Fitting a minibinder to a Pseudonocardia DUF2505 protein

How do you cover a greasy surface that is spread over helices, strands and loops, with polar groups scattered among the hydrocarbon? That was the problem posed by this site on a DUF2505 domain-containing protein from Pseudonocardia. Burying nonpolar surface generally pays, but the shapes must match, and buried polar groups need partners.

The target sequence, possibly one domain of the protein: MPRTIDYRATSAHPSSTVYAAMIDRDLLEEQLRHIGGPGAGVTAYETTPDGVRYTLRHGIPGEHLPSIVSSFVPGGDLQIDRTEQWRAGDSGVYDGTGSVQVIGTPATARSVMRIADVDGGSEVRIRAEVTVKVPLVGGTIEQAVAGQIEQLLAAETEFTLSRIS

The starting minibinder, 90 residues long: GIKVEVKYKGKNLTLIIDDPDGGKETYKFRLPVKNPDEAKIMVDALKSLAAKVVAEAKKADDEDSEAAKLLREYLYFFFIFLYAFRPRYQ

Predicted starting complex, target first:
């Protein structure tokens, strides 16, 4: 069974302001410099009729990986691409989706995201699911990484919210 | 059969895979977690993973070298995902 992560954060700013920050390419590049690892960056960014779609790259050089795993990493480096797509809806609601495939592994993560106004500001909600299709131990791995995913979502969101003046 | 021993102190982990026919391998590394309490959670998951693989290898009746190969593959997935889904602060 996939492992589900629910994350939420609030801001004193309106949803439109939070959304603009979340999709801002310069802030995304800055976020990736802060928490994305060496070689991280925005590798694709395009405007769609009602929003945006982009790809974020995180990277770990292979020499940072434990030796028990480094021999299995293609090219010696771990590279994680996450694609996100956002749609601006009616009345200050912004919906996003995200997905990542860890190349060379049977693991995927998917997310749905919403930014909307609430009393006193706005709220970001993210629901993510991680699926690891490894016989016998996939669920053990899913459970072990769920906390890391929550920490990553929190770090990304808190970074962006902190940059809104 | 093969035996797996996990020792840790703080965030520092020693993983020993003892294959009576293929020898003992020792791996030392630092867990990518925020604090020692999170290290315990990761170590418990690692021990559970290792125990499941060892038990399944016994059930399938097999060579310690085959069990060791499966263990290394599943440890690879465990560590790759542990490193893939965390913030990497500068």
């Amino acid at each position: 069974m996939p492992r589900t992560i629910d994350y939420r954060a609030t801001s004193a700013h309106p949803s439109s302001t939070v959304y603009a920050a979340m999709i801002d390419r310069d802030l995304l590049e800055e976020q990736l410099r802060h928490i994305g690892g060496p070689g991280a960056g925005v590798t694709a960014y395009e405007t769609t009729p009602d929003g945006v779609r982009y790809t974020l790259r995180h990277g770990i050089p292979g020499e940072h990986l434990p030796s028990i795993v480094s021999s299995f990493v293609p090219g010696g480096d771990l590279q994680i691409d996450r694609t996100e797509q956002w749609r601006a809806g009616d009345s200050g609601v912004y919906d996003g989706t995200g997905s990542v495939q860890v190349i060379g592994t049977p693991a995927t993560a998917r997310s749905v995201m919403r930014i909307a106004d609430v009393d006193g500001g706005s709220e970001v909600r993210i629901r993510a699911e991680v699926t690891v299709k490894v016989p016998l131990v996939g669920g053990t791995i899913e459970q072990a990484v769920a906390g890391q995913i929550e920490q990553l979502l929190a770090a990304e969101t808190e970074f962006t919210l902190s940059r809104i003046s | 059969g093969i035996k797996v021993e996990v020792k840790y102190k703080g965030k520092n982990l020693t993983l020993i895979i003892d294959d009576p026919d293929g020898g003992k391998e020792t791996y030392k590394f630092r867990l990518p977690v925020k604090n020692p309490d999170e290290a315990k959670i990761m170590v418990d998951a690692l021990k559970s993973l290792a125990a499941k693989v060892v038990a399944e290898a016994k059930k399938a009746d097999d060579e310690d070298s085959e069990a060791a190969k499966l263990l290394r593959e599943y440890l690879y997935f465990f560590f790759i995902f542990l490193y893939a889904f965390r913030p990497r602060y500068q």

Every structure and binding outcome here came from computation, not experiment.

The binder laid its second helix across the site, flanked by its first helix, a strand and its tail. At each step, a script made substitutions in the best design so far, which I'll call the baseline.

We began with Y to G at binder position 27 and L to M at position 82. Y27, on the third strand, had rested against the target's I68, and L82, on the second helix, against its Q148. Here's my read on the prediction: probably a large loss in affinity. M82 reached target A144, V145 and Q148, but G27 held no steady contact, and binder L49 and F78 each lost some packing. Glycine may have both stripped away useful surface and loosened the strand, though I couldn't separate the two substitutions.

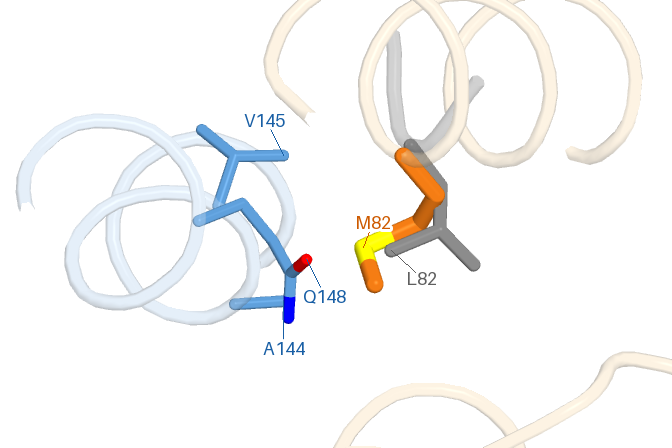
L to M at binder position 82 beside target A144, V145 and Q148, with the old side chain gray, the new one orange and target residues blue. These views use one predicted model apiece and draw its polar contacts as dashes; only those that persist from model to model count as bonds in the text.

Next came E to Q at position 38 and L to N at position 82. E38, on the first helix, had hydrogen-bonded to target Q151, while L82 lay on target Q148. On this prediction, the pair would make binding much weaker. Q38 lost the hydrogen bond, and N82 only grazed Q148. Either loss could have loosened the hold on that target helix.

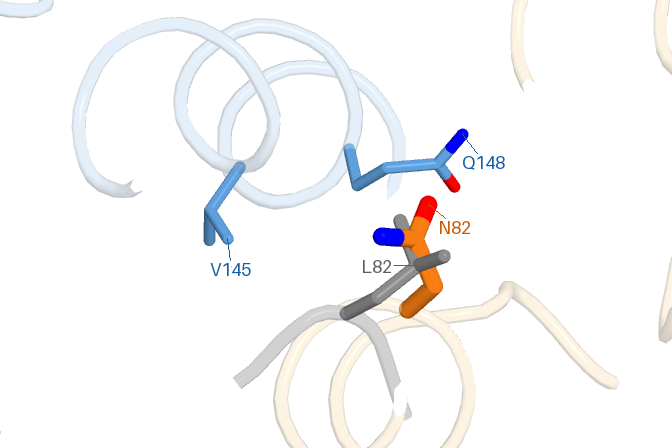
L to N at binder position 82, with target V145 and Q148.

The third step put F in place of Y at both 27 and 76. Y27 had touched target I68, and Y76, on the second helix, target V69 and F72. The likely effect, as modelled, was that binding got much weaker. Both phenylalanines kept those partners, although binder Y89 left target H34. The contacts didn't explain why removing two hydroxyls cost so much.

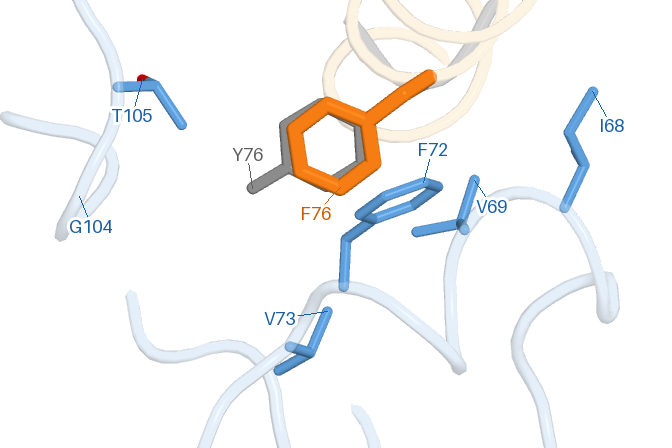
Y to F at binder position 76, with target I68, V69, F72 and V73.

Then we had K to Q at loop position 34 and L to R at position 75 in the second helix. K34 had brushed target Q151, and L75 had sat against target I68. My read on this calculation: probably a large loss in affinity. The binder could no longer be placed reliably. I suspected the charge introduced beside a nonpolar isoleucine, but arginine was never tried alone.

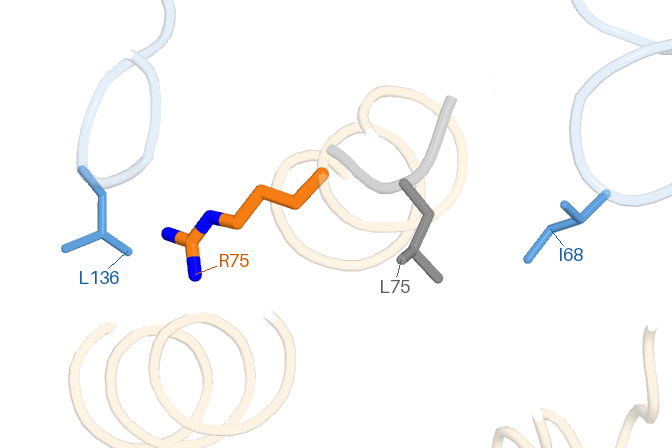
L to R at binder position 75, laid onto the earlier design's pose, with target I68 and L136.

The fifth step was F to A at position 29, where the strand's phenyl ring had met target P66. On this prediction, binding would be essentially no different, and the baseline stayed. Alanine still reached P66, suggesting that the ring was dispensable. Elsewhere, the backbone of binder P32 gained a hydrogen bond to target Q148, while binder Q90 lost its bond to target H34.

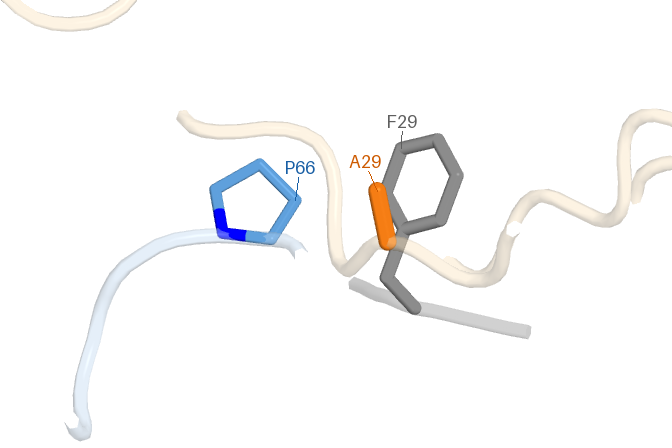
F to A at binder position 29, with target P66.

Back on the second helix came F to W at position 78 and F to V at position 81. F78 had covered target I141 and A144, and F81 had nestled among target V102, T105, A107, V132 and I141. The expected effect was much weaker binding. With no dependable pose, I could only guess that the larger indole crowded its neighbors, or that valine, branched next to the backbone, suited the helix poorly.

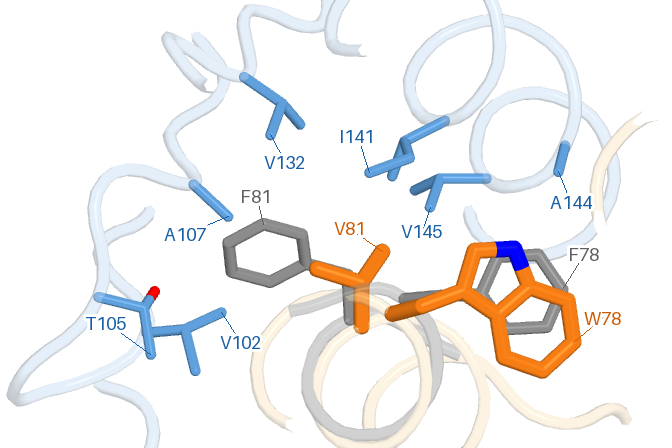
F to W at binder position 78 and F to V at 81, with target V102, V132, I141 and A144.

The seventh step paired F to N at position 81, in that same pocket, with Y to F at position 83, which had touched target I60, L65 and P66. Here's my read on the model: probably no real difference in affinity, so neither was kept. N81 hydrogen-bonded to target T105 and still touched I141, while F83 retained L65 and P66. New hydrogen bonds, including one from binder Y76 to the backbone of target G104, may have offset the lost packing.

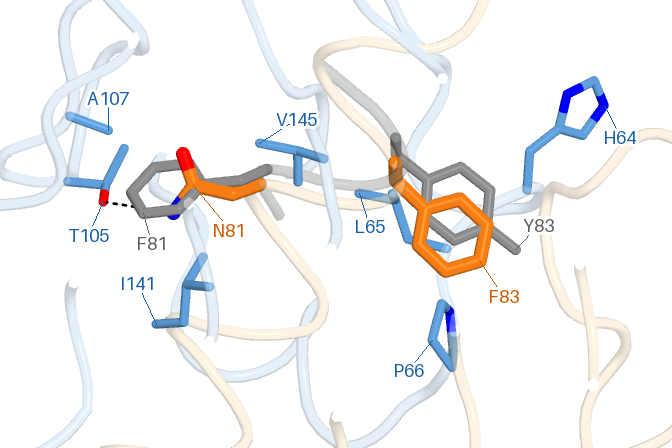
F to N at binder position 81 and Y to F at 83, with target L65, P66, T105 and I141.

Next was Y to A at position 76, whose ring had leaned on target V69 and F72. On this prediction, the substitution would make binding stronger, and A76 entered the baseline. Alanine kept both partners. Binder E73, I80 and A84 gained contacts with target F72, V73 and V102, respectively, though some packing elsewhere was lost. A small, helix-friendly residue probably let its neighbors settle against the target.

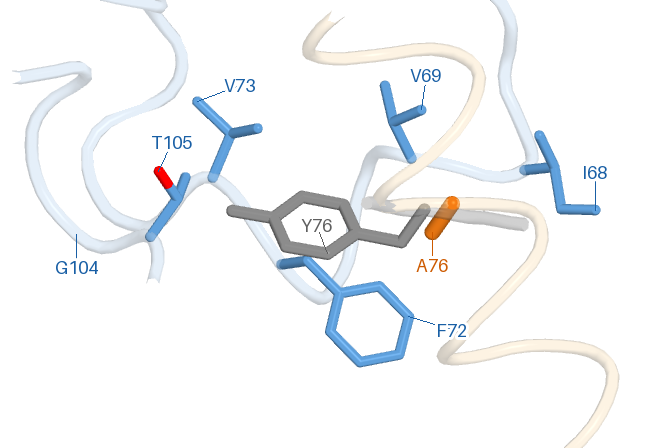
Y to A at binder position 76, with target V69, F72, V73 and G104.

On that baseline came E to Y at position 56, where the first helix met target L136. The likely effect, by computation, was that binding got weaker. Y56 still touched L136, and binder Y74 joined it but left target P135, while binder F77 lost target P106 and V134. The added ring may have disturbed the fit along those loops.

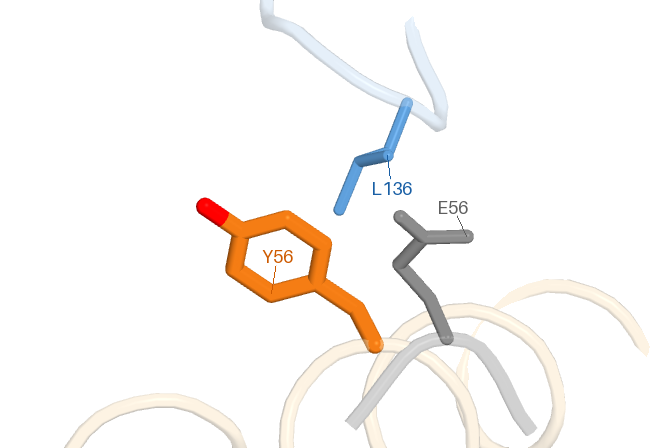
E to Y at binder position 56, with target L136.

The tenth step changed F to W at both 81 and 85. F81 had filled its pocket, and F85, a helical turn along, had touched target V102, V130, V145 and I149. My read on the predicted result: probably a large drop in affinity. W81 reached target T108 and V130 but left T105 and P106. W85 shifted toward target V100, Q148 and L152, and binder Y74 and F77 lost loop contacts. Together, the indoles may have been too bulky for the helix to seat properly.

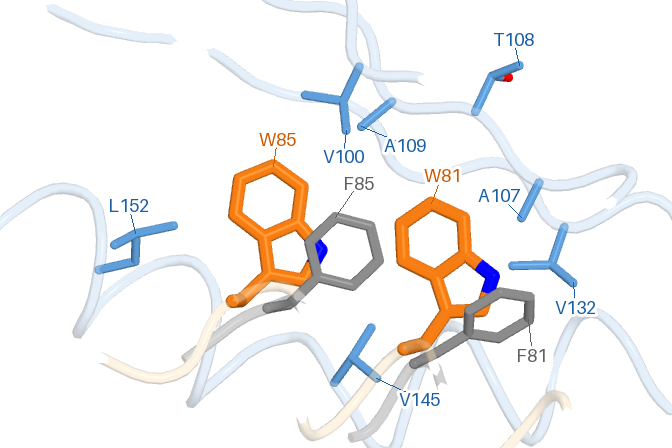
F to W at binder positions 81 and 85, with target V100, A107, T108, V132 and L152.

Then came F to I at position 81 and Y to L at position 83, replacing the pocket ring and the ring on target L65 and P66. On this prediction, binding would be far weaker. No trustworthy arrangement of the complex emerged. Isoleucine shares valine's branching, a possible handicap at 81, but losing the ring at 83 could equally have mattered.

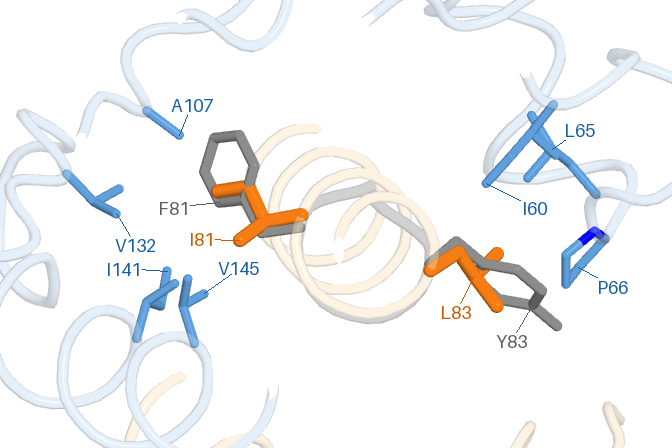
F to I at binder position 81 and Y to L at 83, with target L65, P66, A107 and V132.

The twelfth step was M to I at position 42, on the first helix, where methionine had rested on target A144. The expected effect was that binding got neither stronger nor weaker, and methionine stayed. Isoleucine scarcely reached A144, suggesting that this contact contributed little.

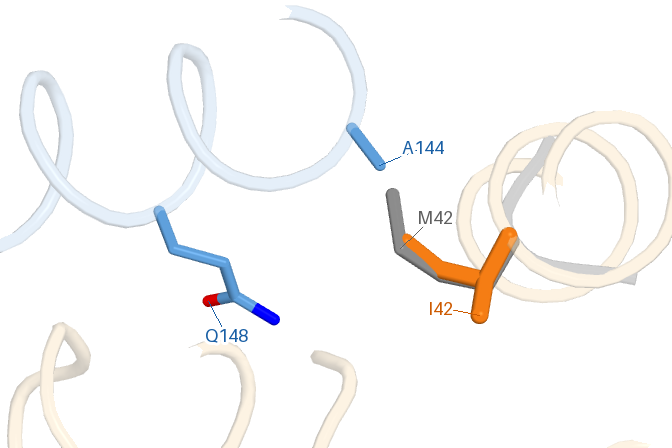
M to I at binder position 42, with target A144 and Q148.

Next we had F to L at position 81 and L to N at position 82. F81 had occupied the pocket around target V102, while L82 had met target Q148 through both packing and a backbone hydrogen bond. Here's my read on this prediction: probably a large loss in affinity. L81 moved to target V145 and Q148, N82 made only glancing contact, and binder E38 and K52 lost interactions. Asparagine, polar and a poor helix former, had now appeared at 82 in two losing pairs, which made it my suspect.

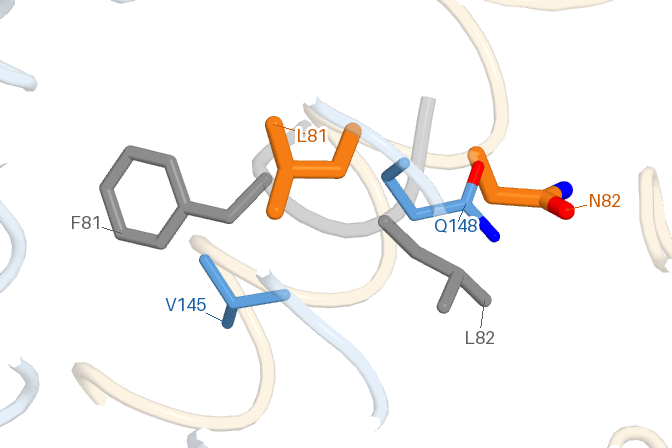
F to L at binder position 81 and L to N at 82, with the old binder laid onto the new pose beside target V145 and Q148.

The fourteenth step combined F to Y at position 77 with R to A at position 86. F77, on the second helix, had lain against target T105, P106 and V134, and R86, in the tail, against target Q148. On this prediction, the pair would make binding stronger, and both were carried forward. Y77 kept P106 and V134, while A86 hardly reached Q148. No new contact explained the gain, and I couldn't credit either substitution alone.

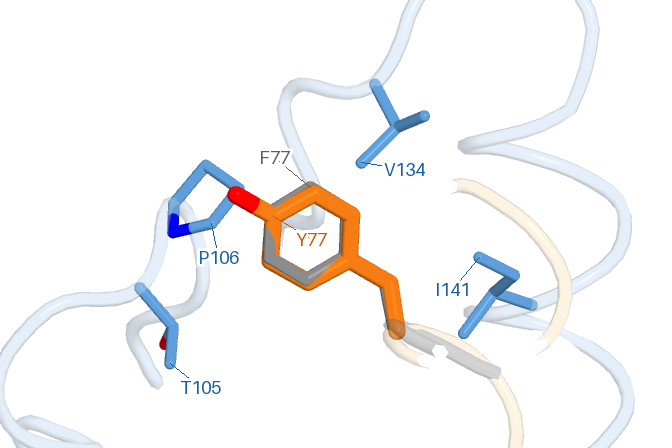
F to Y at binder position 77, with target T105, P106, V134 and I141.

Then came P to E at loop position 32 and Q to M at position 90. The backbone of P32 had hydrogen-bonded to target Q148, while the terminal Q90 by now had no steady partner. The likely effect, as computed, was weaker binding. E32 lost that bond, and M90 merely brushed target H64. Proline's rigidity may have been holding the binder's loop in position.

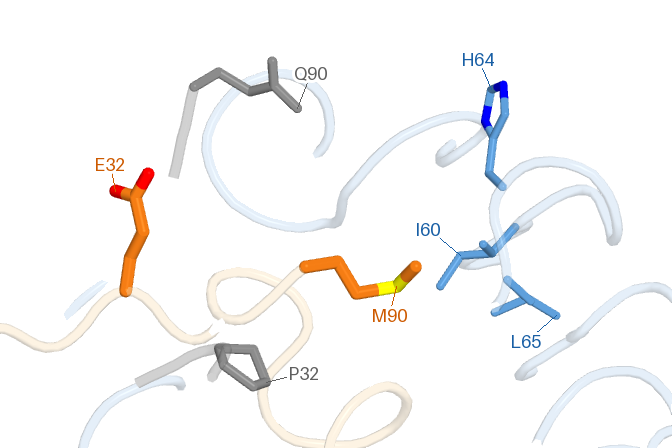
P to E at binder position 32 and Q to M at 90, with the old binder laid onto the new pose beside target I60, H64 and L65.

The sixteenth step made I to L at position 80 and F to L at position 81. Binder I80 had touched target V69, V73 and L78, and F81 its familiar pocket. My read on the model: probably a gain in affinity, and both leucines joined the baseline. L80 traded target V73 for F72, L81 held target V102, T105, A107 and V132, and binder L82 gained packing on target A144 and a backbone hydrogen bond to Q148. Two helix-friendly leucines may have seated this stretch better. Evidently leucine could be accommodated at 81, which deepened my suspicion of the earlier N82.

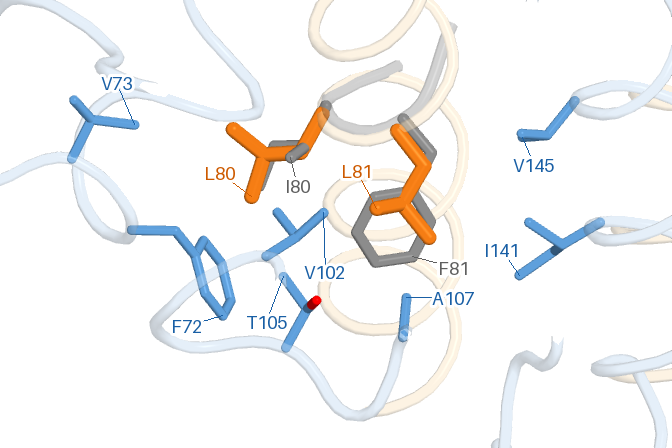
I to L at binder position 80 and F to L at 81, with target F72, V73, V102, T105 and A107.

That gave the best design overall, carrying A76, Y77, L80, L81 and A86. It was predicted to bind far better than the start, with a confidently modelled interface.

Its sequence: GIKVEVKYKGKNLTLIIDDPDGGKETYKFRLPVKNPDEAKIMVDALKSLAAKVVAEAKKADDEDSEAAKLLREYLAYFFLLLYAFAPRYQ

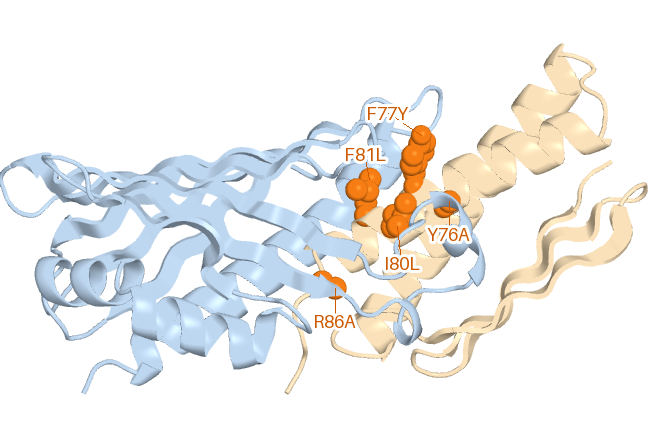
The whole final complex, with the target pale blue, the binder pale orange and side chains that differ from the start as orange spheres.

So what did this target want? The predictions favored a largely nonpolar second helix, with fit counting for more than bulk. That meant a small residue at binder position 76 against target V69 and F72, and leucines together at 80 and 81, facing target L78 and the V102 pocket. They favored tyrosine at 77 paired with alanine at 86. The best design also retained leucines at 75 and 82 and aromatic rings at 78, 83 and 85, supported by binder Y27 and by hydrogen bonds from binder P32 and E38 to target Q148 and Q151.

The predictions were indifferent to alanine at binder position 29 and isoleucine at 42, and went against tyrosine at 56. The other warnings came from paired substitutions and were less certain: avoid replacing Y27, P32 or E38, putting a charge at 75 or asparagine at 82, using valine or isoleucine at 81, or crowding the second helix with tryptophan.